Engineer: The target is a flavodoxin-like domain-containing protein from Bacillota, possibly just one domain: MKIIINGGIKMNRCIVYFSKDGNTEYVAKLLASEIEGELIKLAEKSPRDGVIGFIKSGFQAVTKASSKLIGEPWNKIEDFDFIYVMTPIWAGNGTPAINAFLDKVDLKNKSIGIITLQSDASHKGIEKTHEYLMNRVKSKGGIATECFALTGSSPGKFAGEERLKNEFKRVIMSGSA

The starting design is a 63-residue minibinder: MSEEELREKYRNIVEFFLELLDDDPSVTLELVEEAVREGASGPPDEELAELFIDAFREARRRR

What is the site like?

Analyst: The binder's three helices meet a largely hydrophobic helical stretch of the target, including Val51, Ile52, Phe54, Ile55, Phe59 and Val62. Every structure and binding outcome we discuss is computed, not measured.

Engineer: Suppose someone swaps in Y10F and F16W, both in helix 1. Is that an upgrade?

Analyst: No, a large predicted downgrade. Phe10 keeps the tyrosine's contacts with target Val62 and Thr63 and adds Phe59, while Trp16 touches only target Phe54, as before. Binder Ala35 loses target Ile52 and Ile55, but neither substitution can be singled out. The starting sequence remains the working design.

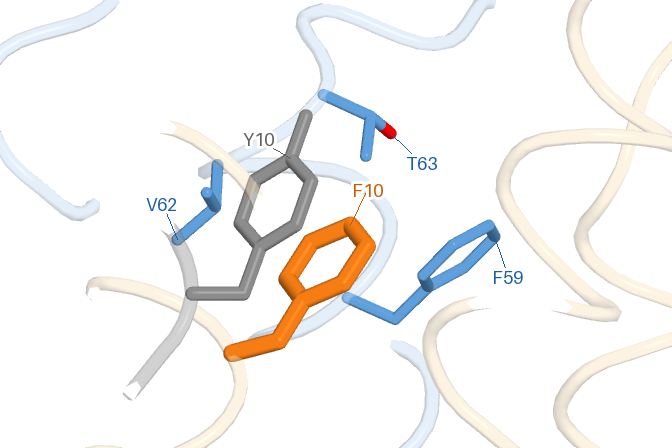
Y10F beside target Phe59, Val62 and Thr63, with the old side chain gray, the new one orange and target residues blue. Each close-up shows one of several predicted models, with close polar atoms joined by dashes; the text counts only contacts that most of the models share.

Engineer: Is the mutant with D23L and L31Q a weaker or stronger partner?

Analyst: Stronger, the prediction suggests. In helix 1, Asp23 has no steady contact, whereas Leu23 reaches target Phe54 and Lys157, plausibly extending the hydrophobic interface. In helix 2, Gln31 lies against target Val51 and Ile52, as leucine does. The binder also shifts, and its Glu8 forms a salt bridge with target Lys128. Both substitutions enter the working design.

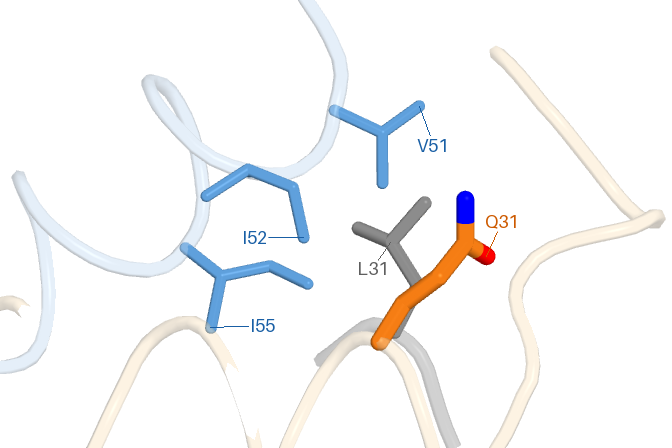
L31Q near target Val51, Ile52 and Ile55, with the old binder overlaid on the new pose.

Engineer: With F16W and F52E, would the binder hold on more firmly?

Analyst: No, about as firmly in the model, so neither is kept. Phe16 touches target Phe54, Gly58 and Ala91; the larger Trp16 adds Ser57, Trp90 and Pro155, and hydrogen-bonds to the Phe54 backbone. In helix 3, Phe52 covers target Gly58, Phe59 and Val62, but Glu52 retains only Phe59. A gain and a loss may be cancelling.

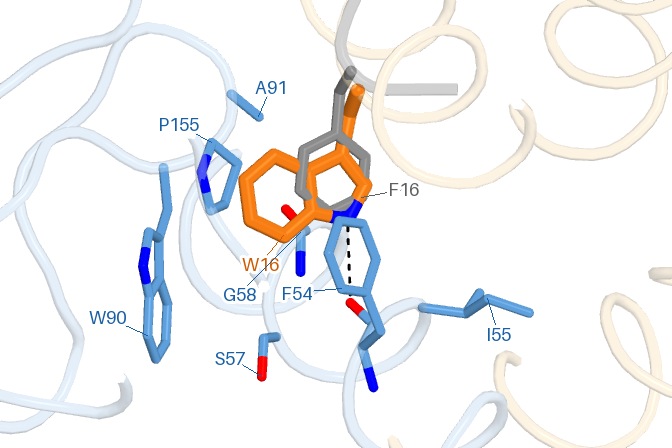
F16W among target Phe54, Ser57, Gly58, Trp90, Ala91 and Pro155.

Engineer: Does the mutant with F52E alone hold on more tightly?

Analyst: Seemingly not; its predicted grip loosens greatly. Glu52 again touches only target Phe59, and a charge probably suits this nonpolar patch poorly. The comparison implies that Trp16 offsets the damage in the previous mutant. Phe52 stays.

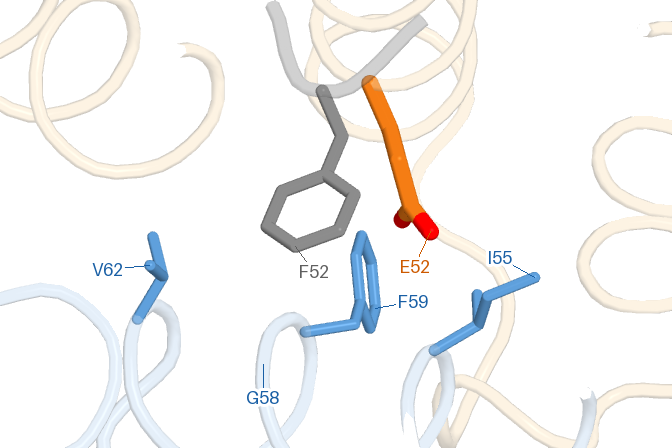
F52E beside target Gly58, Phe59 and Val62.

Engineer: Does the binder bind better with A35L in helix 2 and L48F in helix 3?

Analyst: No, it is predicted to bind far worse. In the working design, Ala35 nestles against target Ile52, Ile55 and Lys56, and Leu48 meets target Thr63. The mutant cannot be placed reliably, so crowding by the larger side chains is only a guess.

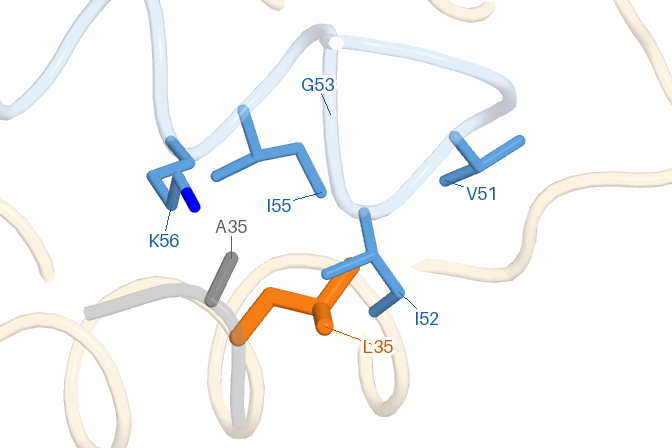
A35L overlaid on the earlier pose, near target Ile52, Ile55 and Lys56.

Engineer: A colleague thinks F16W with G39A binds more poorly than the working design. Is that so?

Analyst: Yes, far more poorly, by prediction. Gly39 in helix 2 only grazes target Lys56, Phe59 and Gln60, while Ala39 presses on all three. The pose shifts, and Trp16 meets only target Pro155, losing phenylalanine's partners. The added methyl may push the binder out of position.

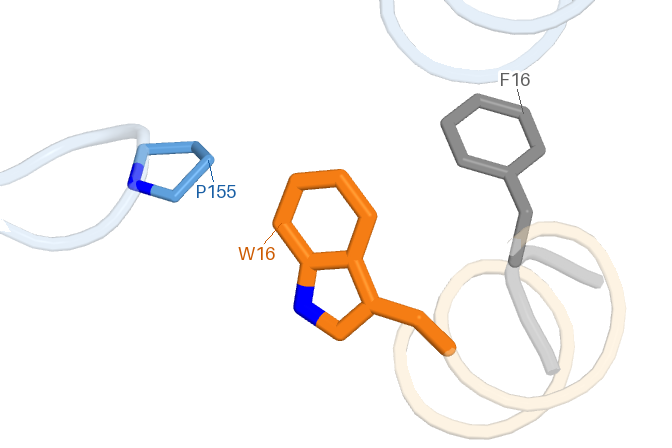
F16W near target Pro155, with the old binder overlaid on the new pose.

Engineer: Suppose F16Y and E19T go into helix 1. Would that be an upgrade?

Analyst: No, a steep downgrade in the model. The binder moves, and Tyr16 keeps target Phe54 but loses Gly58 and Ala91. Glu19 hydrogen-bonds to target Ser119 and touches Ser154, whereas Thr19 finds no steady partner. Either substitution could be responsible.

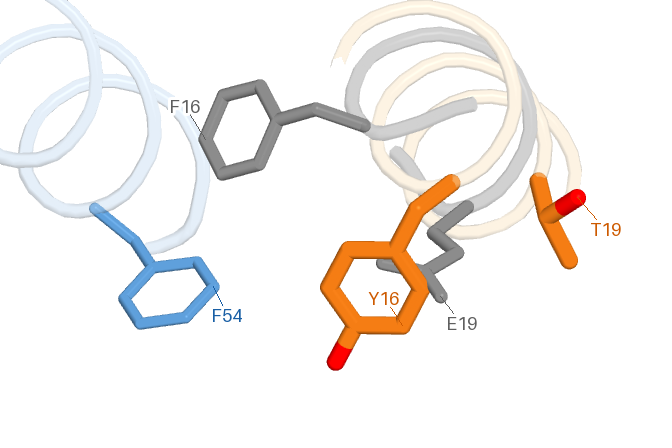
F16Y and E19T with target Phe54, the old binder overlaid on the new pose.

Engineer: Is the mutant with L20R and L23V, also in helix 1, weaker or stronger?

Analyst: Much weaker, computationally. Leu20 rests on target Phe54 and Ile55, and Leu23 on target Phe54 and Lys157. No trustworthy pose emerges to show new contacts, though burying arginine's charge there would probably be costly.

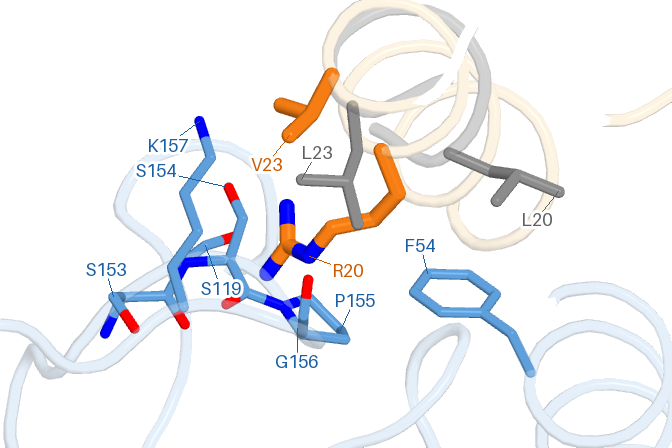
L20R and L23V overlaid on the earlier pose, near target Phe54, Pro155 and Lys157.

Engineer: Would pairing F16W with E19A give a firmer hold?

Analyst: Yes, a firmer one is predicted. Trp16 again hydrogen-bonds to the backbone of target Phe54, which phenylalanine's ring cannot do, and adds target Ser57, Trp90 and Pro155. Ala19 trades glutamate's contacts for target Pro155. The indole probably helps, though alanine's share is unknown. Both join the working design.

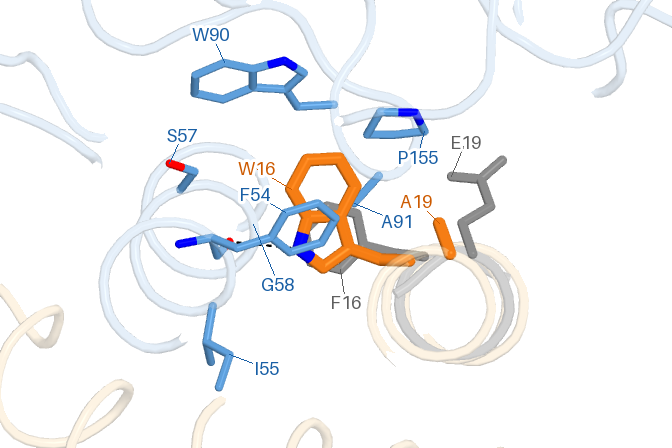
F16W and E19A among target Phe54, Ser57, Trp90 and Pro155.

Engineer: Does the mutant with A35S and E38Q, in helix 2, grip more tightly?

Analyst: Seemingly not; the modelled grip is far looser. Ala35 sits against target Ile52 and Ile55, while Ser35 merely brushes Ile52 and Lys56. Gln38 loses glutamate's faint contact with that latter pair. The binder shifts, and Trp16 loses its hydrogen bond. A hydroxyl may be unwelcome beside the isoleucines, but it is not tested alone.

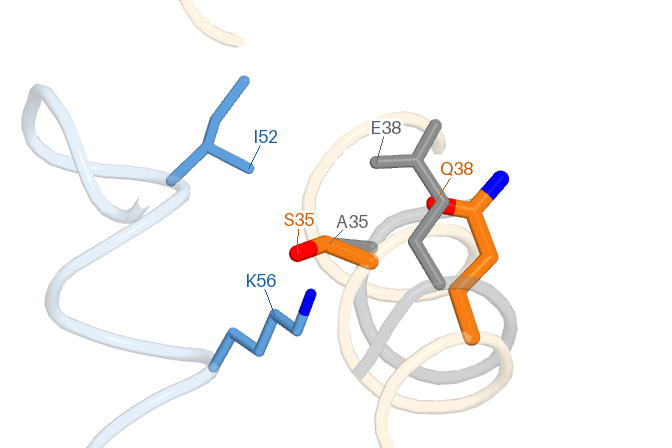
A35S and E38Q near target Ile52 and Lys56, with the old binder overlaid on the new pose.

Engineer: Is binding better with W16M and V36Y?

Analyst: No, it is predicted to be worse. Met16 keeps only target Phe54 and Gly58, without the hydrogen bond. Tyr36, in helix 2, touches target Phe59 just as valine does, so losing the indole seems the likelier cause.

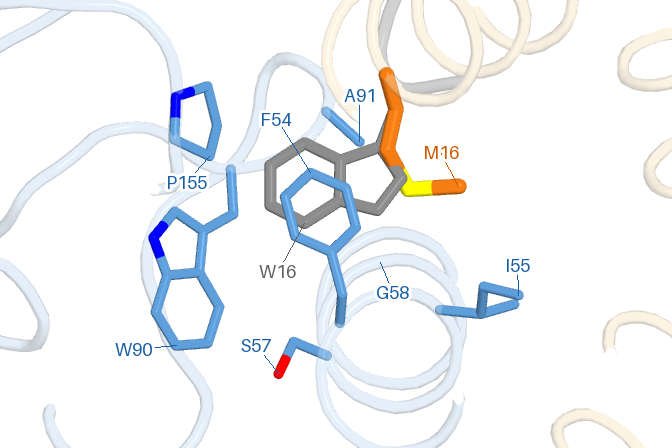
W16M among target Phe54, Gly58, Trp90 and Pro155.

Engineer: My colleague expects A35G to bind more poorly. Do you agree?

Analyst: No, it is predicted to bind more strongly, and it enters the working design. Gly35 only skims target Ile52, Ile55 and Lys56, giving up alanine's packing on the isoleucines. Binder Glu38 now settles against target Ile52 and Lys56, while binder Leu48 loses target Val62 and Thr63. Removing the methyl may let helix 2 sit closer.

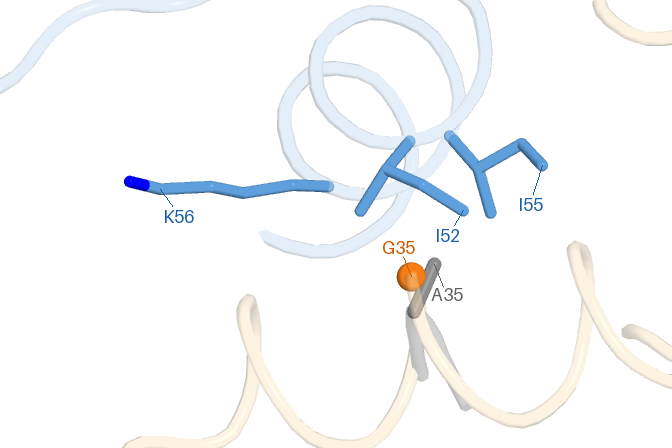
A35G beside target Ile52, Ile55 and Lys56.

Engineer: Suppose someone introduces G39Y. Is that an upgrade?

Analyst: No, a predicted downgrade. Tyr39 leans on target Lys56 and Phe59, which glycine hardly reaches. However, binder Gln31 and Glu38 lose target Ile52, and binder Phe17 loses target Ile55. The ring may act as a wedge.

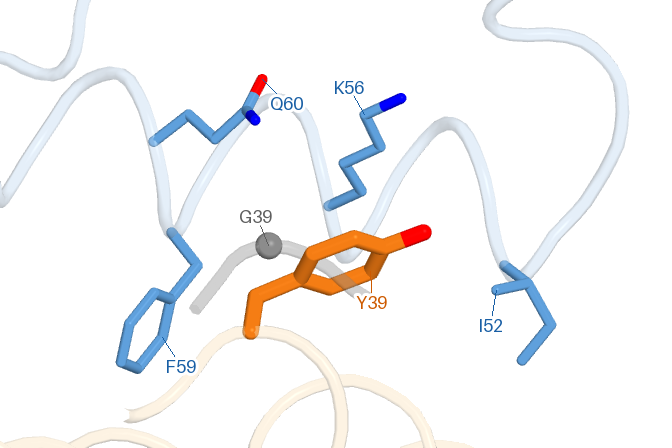
G39Y near target Ile52, Lys56, Phe59 and Gln60.

Engineer: Do L20E and G39A make a weaker or stronger partner?

Analyst: Far weaker, it appears from the model. Leu20 covers target Val51, Phe54 and Ile55, while charged Glu20 keeps only Phe54. Ala39 again presses on target Lys56, Phe59 and Gln60. The binder shifts, losing its Glu8 salt bridge and Trp16 hydrogen bond. Both substitutions are plausible culprits.

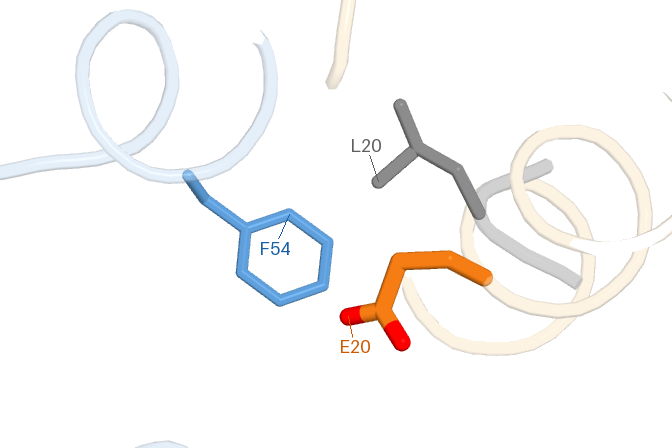
L20E near target Phe54, with the old binder overlaid on the new pose.

Engineer: Would R11D, in helix 1, make the hold firmer?

Analyst: No, the computed hold is about the same. Arg11 scarcely reaches target Ala121 and Lys124, and Asp11 has no steady contact, so little seems to depend on this charge. Arg11 stays.

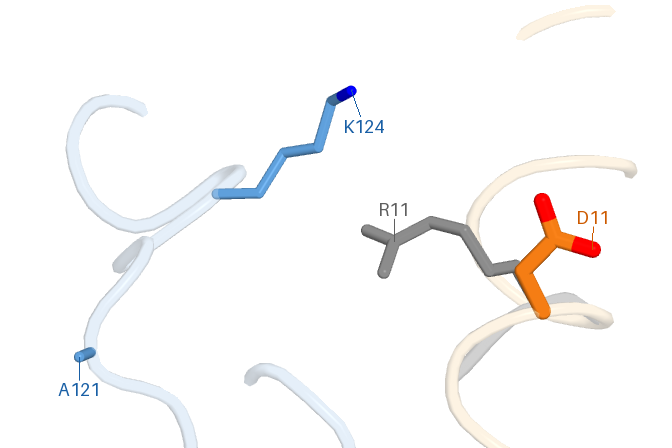
R11D near target Ala121 and Lys124.

Engineer: Does the mutant with R11K and L48I hold on more tightly?

Analyst: Seemingly not; its predicted grip stays similar. Lys11 just brushes target Lys124, and Ile48 meets target Phe59 as leucine does. The backbone of binder Gly39 gains a hydrogen bond to target Gln60, while binder Glu38 loses target Lys56. Neither conservative substitution is kept.

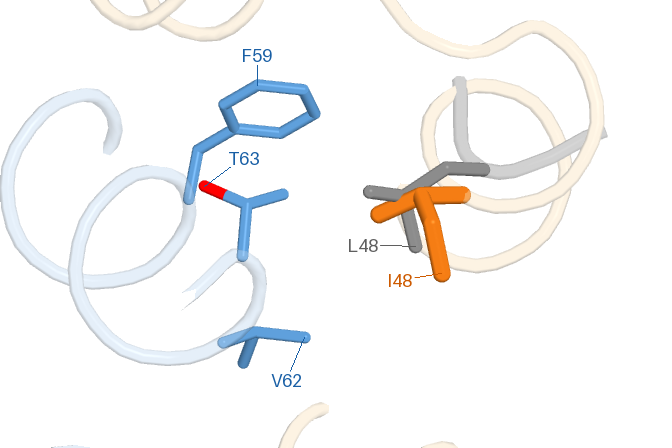
L48I near target Phe59, Val62 and Thr63.

Engineer: Which design comes out best overall?

Analyst: The one carrying F16W, E19A, D23L, L31Q and A35G, predicted to bind far better than the start, with a confidently modelled interface: MSEEELREKYRNIVEWFLALLDLDPSVTLEQVEEGVREGASGPPDEELAELFIDAFREARRRR

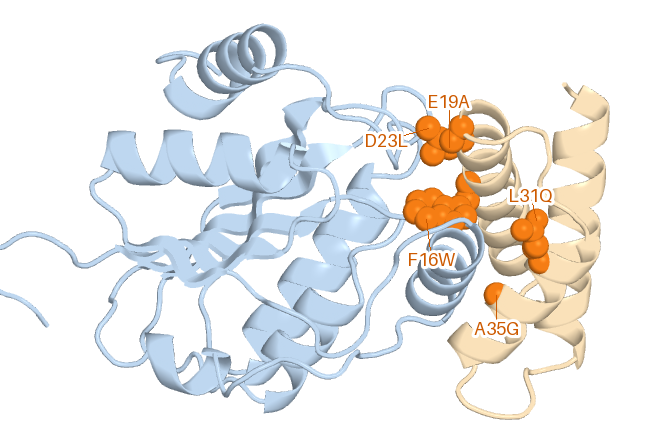
The final complex, with the target pale blue, the binder pale orange and side chains that differ from the start as orange spheres.

Engineer: What does this target want from a binder?

Analyst: The predictions favor tryptophan at binder position 16, reaching target Trp90, Ala91 and Pro155 while hydrogen-bonding to the Phe54 backbone. They favor hydrophobic cover nearby: Leu20 and Leu23 around target Phe54, and Phe52 over target Gly58, Phe59 and Val62. Where helix 2 approaches the target, glycine fares best at positions 35 and 39. Binder Glu8 and Asp22 make salt bridges with target Lys128 and Lys157, though their value is untested, and position 11 appears tolerant.

The predictions disfavor glutamate at 52 and tyrosine at 39. Charge at 20, leucine or serine at 35, alanine at 39, and methionine or tyrosine at 16 also look worth avoiding, although that evidence comes only from paired substitutions.